# Pairing a minibinder with the edge of a β-sheet

How does a small protein hold on to a stretch of exposed β-strand? Backbone hydrogen bonds can line the partners up, but water offers hydrogen bonds too, and one backbone looks much like another. The side chains must supply the fit, and this site presents them with a mixture of greasy patches, glycines and acidic groups.

Our target is an organic solvent tolerance-like N-terminal domain-containing protein from unclassified Gammaproteobacteria, and our binder has 65 residues.

Target sequence: MRFNSSVTTRVAMSQFNQVKTKLALGLISLGALSFFISSHGAENLPVDWNLDGELSVTIEDDRRIVNMADNVRVTQGSLLITGDTAVFEYTIDTEELIRITMHGTPVEYQQQLDGDEGNVTGNSDTLILYSDELTAESIVEMIGNAFIQSPTSTMKCATITYVTERDLIREAEGPCEGALSSAPGQ

Starting binder: MEAEFELGDGVRLENLENSEDILKFIITDEDDNSAILTFKKDGTVIFKDEGDIVDLVVIVEDPEE

Predicted starting complex, target first:
Amino acid sequence: MRFNSSVTTRVAMSQFNQVKTKLALGLISLGALSFFISSHGAENLPVDWNLDGELSVTIEDDRRIVNMADNVRVTQGSLLITGDTAVFEYTIDTEELIRITMHGTPVEYQQQLDGDEGNVTGNSDTLILYSDELTAESIVEMIGNAFIQSPTSTMKCATITYVTERDLIREAEGPCEGALSSAPGQ
Amino acid sequence: MEAEFELGDGVRLENLENSEDILKFIITDEDDNSAILTFKKDGTVIFKDEGDIVDLVVIVEDPEE
Repeated sequence: MRFNSSVTTRVAMSQFNQVKTKLALGLISLGALSFFISSHGAENLPVDWNLDGELSVTIEDDRRIVNMADNVRVTQGSLLITGDTAVFEYTIDTEELIRITMHGTPVEYQQQLDGDEGNVTGNSDTLILYSDELTAESIVEMIGNAFIQSPTSTMKCATITYVTERDLIREAEGPCEGALSSAPGQ
Repeated sequence: MEAEFELGDGVRLENLENSEDILKFIITDEDDNSAILTFKKDGTVIFKDEGDIVDLVVIVEDPEE
């Protein structure tokens, strides 16, 4: 998945209580909103986030790492993911969001499918969200006590890899139990 | 029509084909045994066990309409 938003991180000097809030809100500027245009013909959907705890940024070689704590929520369009912590990874050169990794007890996932095709929900111990480099489609990897329910599938597995735009289980690893039904290509 | 399944430890399911007419998965175990699960547009579900996968249960049901 290509995340079609920008994250601007700035540290504002303020009162002690506002330091935690200001790390999330200290980005007040006239240029606070930035959007990525990521694929041919498609409009960008911004990735937004919210958290109750601390946010920290580290720079490692080729990446900017944003760590988020306490009740993290990530949204993109109808996609909503909630968990205890999250790590956002960006390229330094192009500032492109590469991957979101979330941990929770559990991480919860939900999304509305296009064209009134229904809803998808799921949960797992760890969830990794990224864009497939070839198709630009959003890939969700659910790791540990993975569960997903969609109009075409219900699965509990050790690991599930799901393609959001297609409502497609790309891969699953046992132990599993579940059911699949026919949903010829979308 | 549905396919209900249980996969044991080390048994993987992977999508092989996702087209307008066919949705196909391969199921493999740690010993390289495999089985193919196919869903067709007409509602047909085909399960073909090419080997004796241990710890795999597949039930193809016509959900009573």

Everything we will see is computed rather than measured, both the structures of the complexes and the effects on binding inferred from them.

At the start, the binder's first strand pairs with the target from C176 to L180, and its second strand runs along R170 to A172. Farther into the binder, F25 and F39 rest against the target's L180. We compare each mutant with the best design so far, which we call the template.

## 1. N to Q at position 18

Carrying this change, the binder is predicted to attach about as firmly as before. Its N18, in the second strand, lies against the target's L168, and glutamine keeps that contact, although the binder's E14 slips off the target's E171. The slightly longer amide seems tolerated without adding anything, so the template stays.

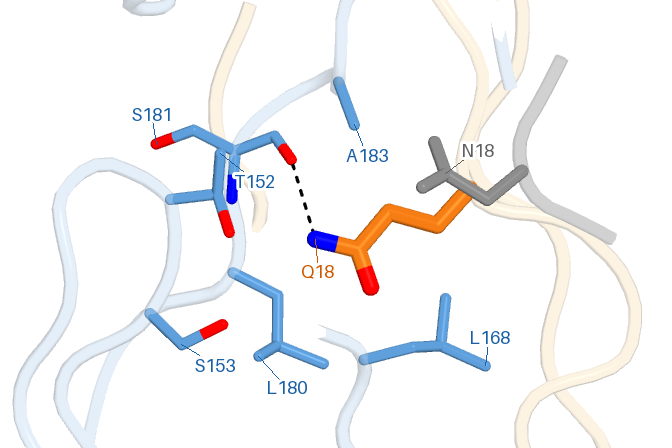
N to Q at position 18 near the target's L168, with the old binder laid onto the new pose, the old side chain gray, the new one orange and target residues blue. Each close-up shows one of several predicted models, with close polar atoms joined by dashes; some don't hold up in repeat predictions, and the text doesn't count them.

## 2. A to W at position 3

This mutant, set against the template, is a weaker binder in the prediction. The binder's A3 makes a backbone hydrogen bond with the target's L180. With tryptophan there, no reliable pose emerges, so we can only suspect that the large ring crowds the strand pairing. We keep alanine.

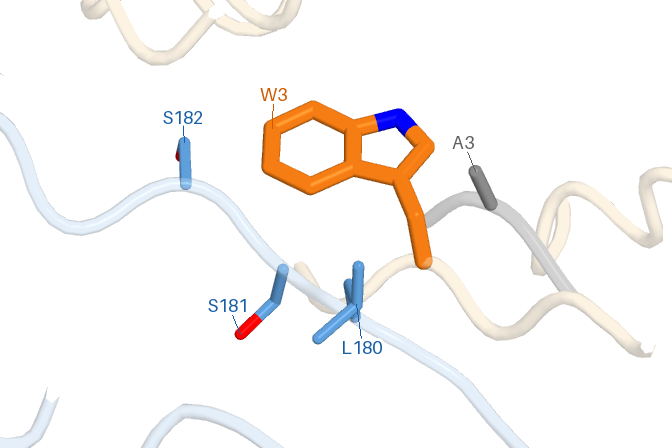
A to W at position 3, laid onto the template's pose near the target's L180, S181 and S182.

## 3. D to V at position 21

The change weakens predicted binding. The binder's D21 sits in a loop and only grazes the target's P184, yet the valine mutant cannot be placed with confidence. So faint a contact does not explain the loss, and the template stands.

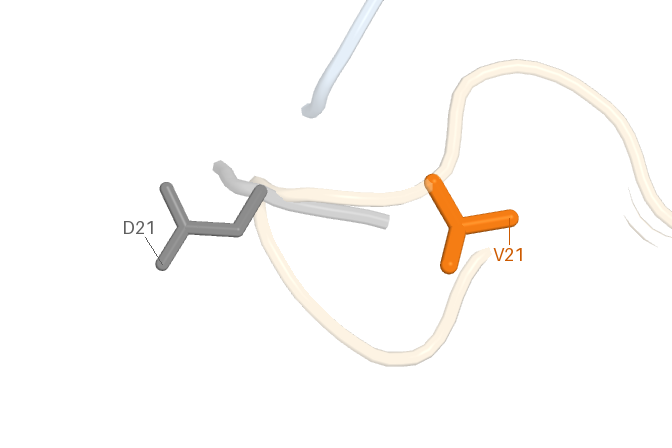
D to V at position 21, laid onto the template's pose, with no target residue close enough to draw.

## 4. E to I at positions 2 and 14

With this pair, predicted binding improves greatly. Position 2, in the first strand, brushes the target's A179 to S181 both before and after. In the second strand, the binder's E14 holds its negative charge close to the target's E171; isoleucine keeps the contact without the charge. The binder's R12 also gains a salt bridge with the target's E173.

Relief of repulsion is a plausible reason, and isoleucine suits β-strands, but we cannot divide the credit between the changes. This mutant becomes the template.

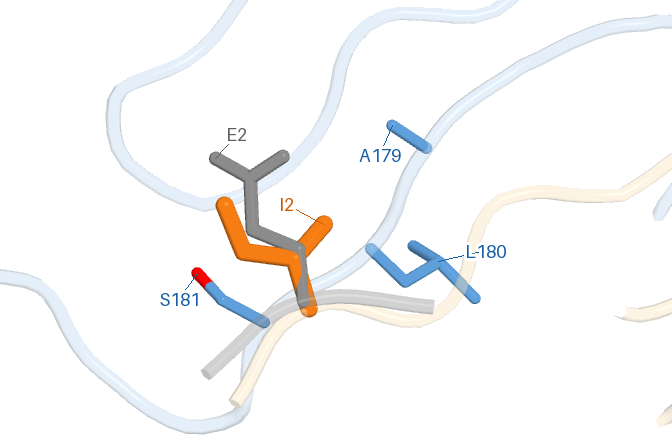
E to I at position 2, beside the target's A179, L180 and S181.

## 5. I to M at position 2 and F to M at position 39

The computed effect on binding is strongly unfavorable. The binder's I2 makes only light contact, whereas F39, in the fourth strand, covers the target's L180 to S182. The mutant has no dependable pose. Flexible methionine may be a poor substitute for a flat ring, though either change could be responsible, and we keep neither.

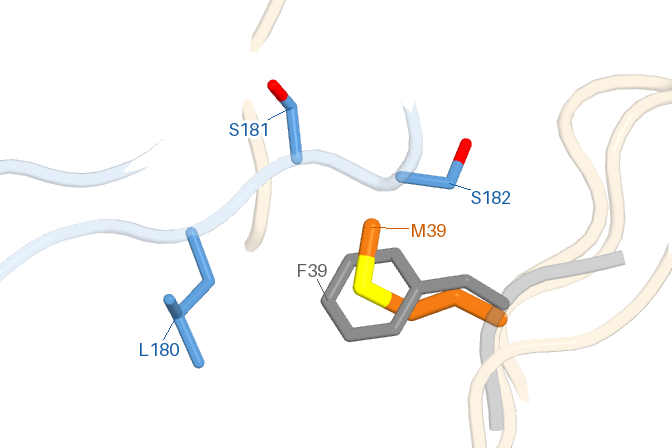
F to M at position 39, laid onto the template's pose by the target's L180, S181 and S182.

## 6. F to L at position 39 and G to P at position 43

This mutant behaves in the model as a badly compromised binder, with no trustworthy pose. Leucine replaces the ring that meets the target's L180 to S182. The binder's G43, in the fifth strand, has no lasting target contact, but proline restricts the backbone and removes a hydrogen-bond donor. Packing or folding might be at fault; both changes are dropped.

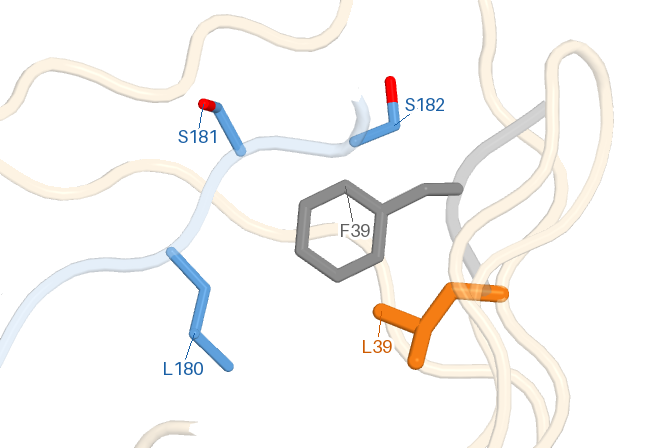
F to L at position 39, laid onto the template's pose near the target's L180 to S182.

## 7. L to Y at position 13

With tyrosine here, the binder is expected to attach far less firmly. Its L13, in the second strand, makes a backbone hydrogen bond with the target's A172. Tyrosine could in principle do the same, but the mutant's placement is uncertain, suggesting that a longer, more polar side chain fits poorly. Leucine stays.

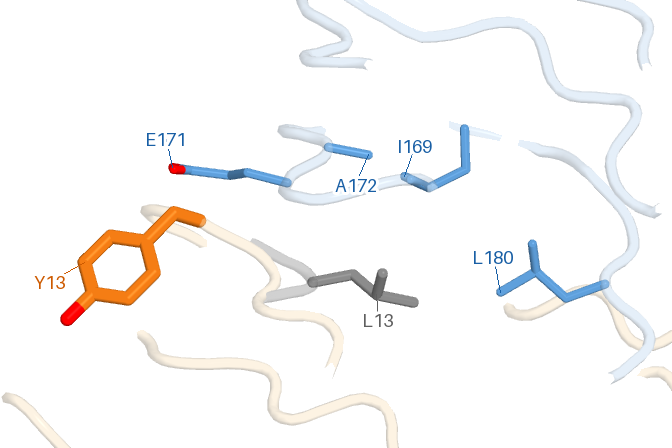
L to Y at position 13, laid onto the template's pose among the target's I169, E171, A172 and L180.

## 8. A to Y at position 3, V to Y at position 11 and F to S at position 39

Against the template, this is a much weaker predicted binder. The binder's A3 and its loop residue V11 bond through the backbone to the target's L180 and G174, respectively. Both become bulky, while F39 loses the ring it lays on L180. With no reliable pose we cannot single out a cause, and the template is unchanged.

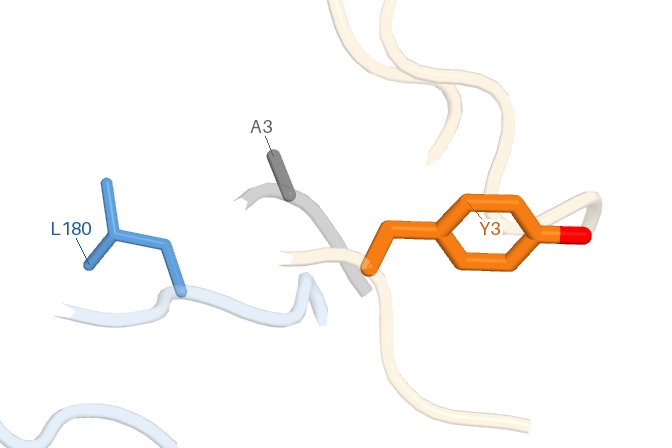
A to Y at position 3, laid onto the template's pose beside the target's L180.

## 9. L to F at position 7

The change strengthens predicted binding. In the first strand, the binder's L7 touches the target's C176 and bonds to its backbone. Phenylalanine preserves both interactions and also reaches the target's G174, while the binder's F5 and E6 gain contact with the target's E177. Glycine leaves its backbone exposed, which probably gives a flat ring somewhere to lie. We take this as our new template.

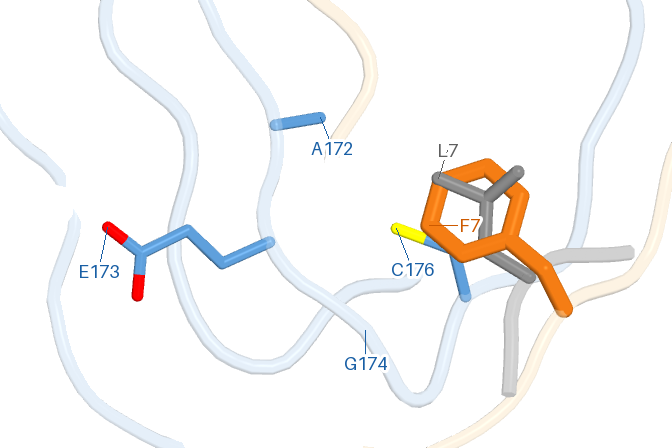
L to F at position 7, with the target's A172, E173, G174 and C176.

## 10. N to Y at position 18

Here, predicted binding suffers badly. Asparagine rests against the target's L168, and we might expect a ring to welcome a leucine neighbor, but the model cannot settle on a pose. Since glutamine is tolerated, the position may accept a flexible amide while lacking room for a rigid ring. We keep N18.

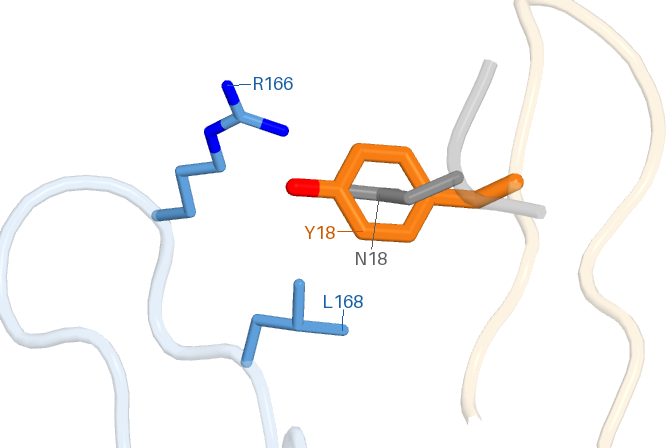
N to Y at position 18, laid onto the template's pose near the target's R166 and L168.

## 11. A to L at position 3

The predicted effect is strongly unfavorable. Leucine retains the backbone hydrogen bond with the target's L180, but the binder's F25, in the third strand, loses touch with that same residue. Together with the tryptophan result, this suggests that extra bulk at position 3 disturbs the packing around L180. Alanine remains.

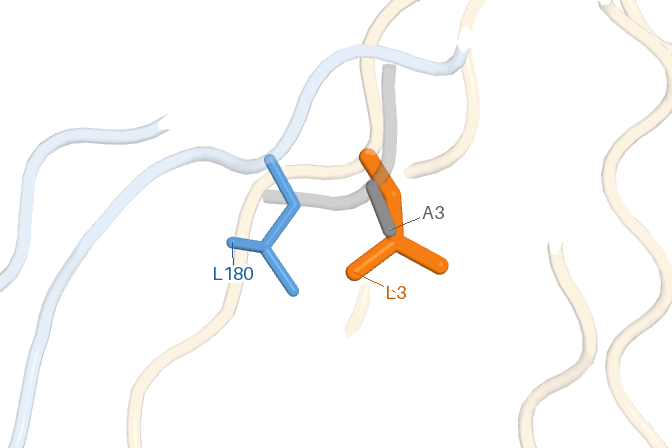
A to L at position 3 beside the target's L180, with the old binder laid onto the new pose.

## 12. F to A at position 39

This mutant is modelled as a poorer binder. Alanine gives up the ring's contacts with the target's L180 to S182, and the pose shifts. The binder's M1 now meets the target's S182 and its R12 meets E171, but its F5 loses E177 and A179. With position 39 changed alone, we can infer that the ring helps seat the binder. It stays in the template.

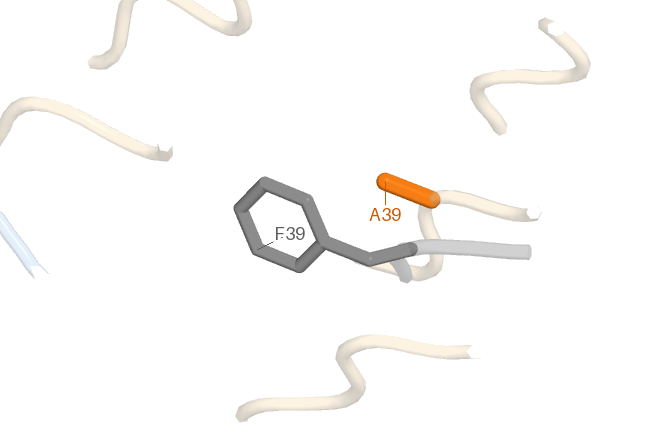
F to A at position 39, with the old binder laid onto the new pose and no target residue close enough to draw.

## 13. M to F at position 1

Carrying this change, the binder is predicted to hold less firmly. At its very tip, methionine and phenylalanine alike only skim the target's S181 and S182. The contacts offer no explanation, and we keep methionine.

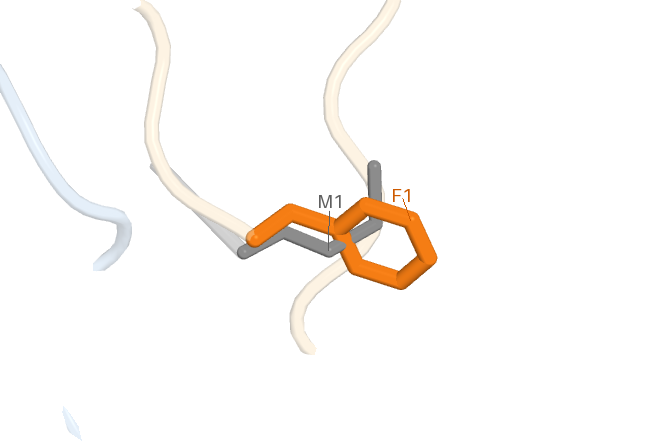
M to F at position 1, with no target residue close enough to draw.

## 14. L to R at position 13

The arginine mutant is a far weaker binder than the template in the prediction, and its pose is unresolved. With the target's E171 nearby, a positive charge looks tempting. But both arginine and tyrosine fare badly, so the backbone bond to the target's A172 probably depends on a compact, nonpolar side chain fitting beside it. L13 is retained.

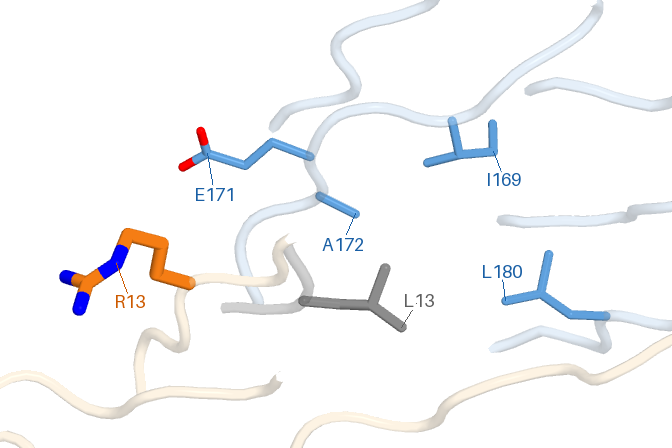
L to R at position 13, laid onto the template's pose among the target's I169, E171, A172 and L180.

## 15. K to H at position 40, K to V at position 41 and D to Q at position 42

These changes sharply weaken predicted binding and leave the pose in doubt. The binder's K40 ends the fourth strand and just reaches the target's S182; K41 and D42, in the following loop, have no steady contact in the template. The interface does not account for the result, though the loop's shape could be affected. None is kept.

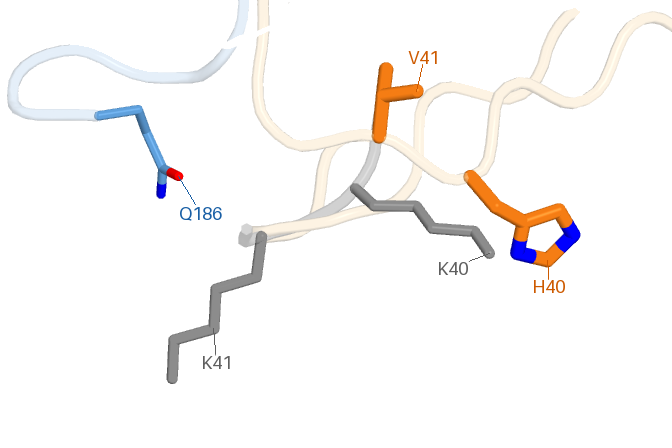
K to H at position 40 and K to V at position 41, laid onto the template's pose near the target's Q186.

## 16. M to Y at position 1 and F to Y at position 5

With these two tyrosines, computed binding suffers heavily. The binder's Y1 gains hydrogen bonding to the target's S182, which methionine only skims. In the first strand, F5 spreads over the target's M155 and E177 to L180; Y5 keeps the backbone bond to G178 but loses A179 and L180. The binder's F25 also leaves L180, and its F39 leaves S181. The new bonding apparently cannot repay the lost packing, so the template stays.

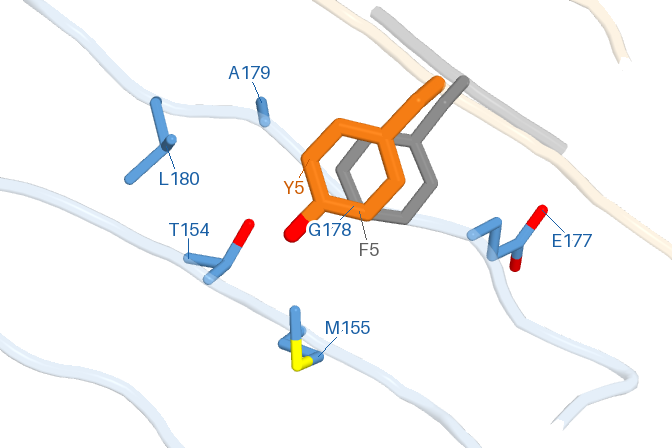
F to Y at position 5 by the target's M155 and E177 to L180, with the old binder laid onto the new pose.

## 17. F to Y at position 5 and V to N at position 11

The modelled effect is strongly unfavorable. The binder's N11 keeps valine's backbone bond to the target's G174. Its Y5 finds a hydrogen bond to the backbone of the target's T154, but the pose shifts and the ring again loses L180. That recurring loss casts suspicion on the added hydroxyl, although tyrosine is never tested alone here. We discard both changes.

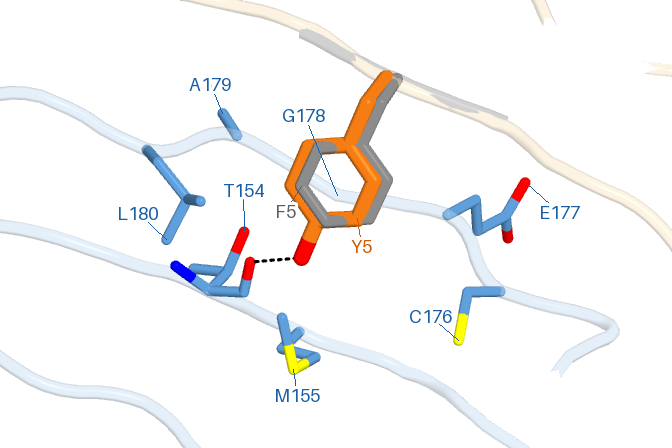
F to Y at position 5 near the target's T154, M155 and L180, with the old binder laid onto the new pose.

## 18. E to P at position 20, F to V at position 47 and D to E at position 49

This mutant behaves in the prediction as an improved binder. Position 20 lies in a binder loop, the other two lie in its fifth strand, and none has steady target contact before or after. Proline might stiffen the loop, and valine and glutamate are comfortable in strands, but the contacts neither explain the gain nor assign it to one change. All three enter the template.

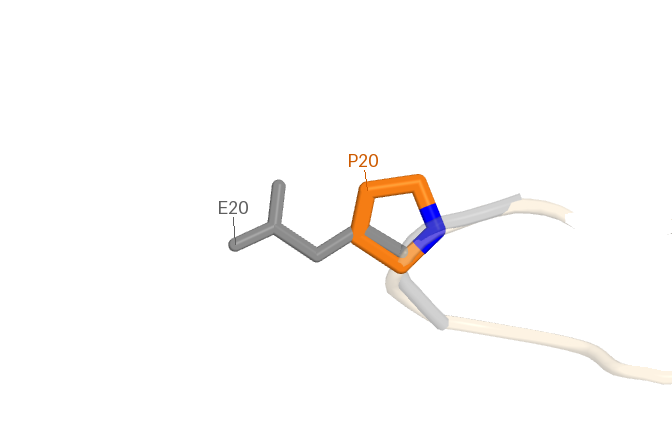
E to P at position 20, with no target residue close enough to draw.

## What the predictions favor

That last template is our best design, combining the changes from mutants 4, 9 and 18. Its interface is confidently modelled, and its predicted binding is far better than at the start.

Final binder: MIAEFEFGDGVRLINLENSPDILKFIITDEDDNSAILTFKKDGTVIVKEEGDIVDLVVIVEDPEE

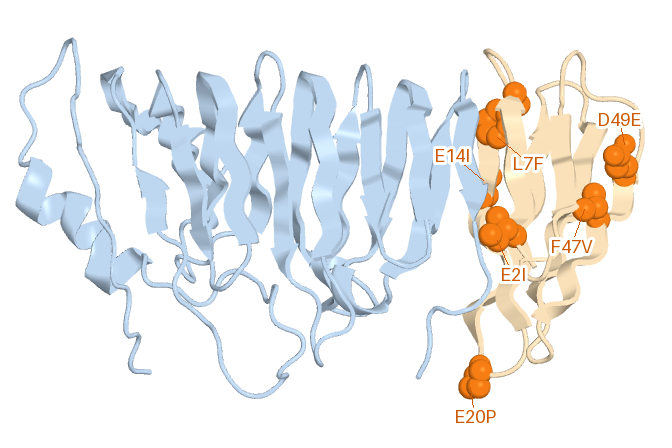
The final complex, with the target pale blue, the binder pale orange and the side chains that differ from the start as orange spheres.

The predictions favor a binder that pairs backbone to backbone along this site: binder positions 3, 5, 7, 11, 13 and 15 meet the target's L180, G178, C176, G174, A172 and R170, respectively. Around that framework they favor phenylalanines, with F5, F25 and F39 gathered on the target's L180 and F7 lying over G174 and C176.

Facing the target's acidic E171 and E173, the favored design has uncharged I14, introduced together with I2, and positive R12, whose final salt bridge is with E171. Its E6 still sits near the like charge of the target's E177, and no mutant tests an alternative.

Elsewhere, the predictions prefer a small alanine at binder position 3, nonpolar leucine at 13 and an amide at 18. They argue against added bulk at those positions, against removing the ring at 39 and, less certainly, against a hydroxyl at 5. Above all, they favor preserving the packing around the target's L180, even when a new hydrogen bond is on offer.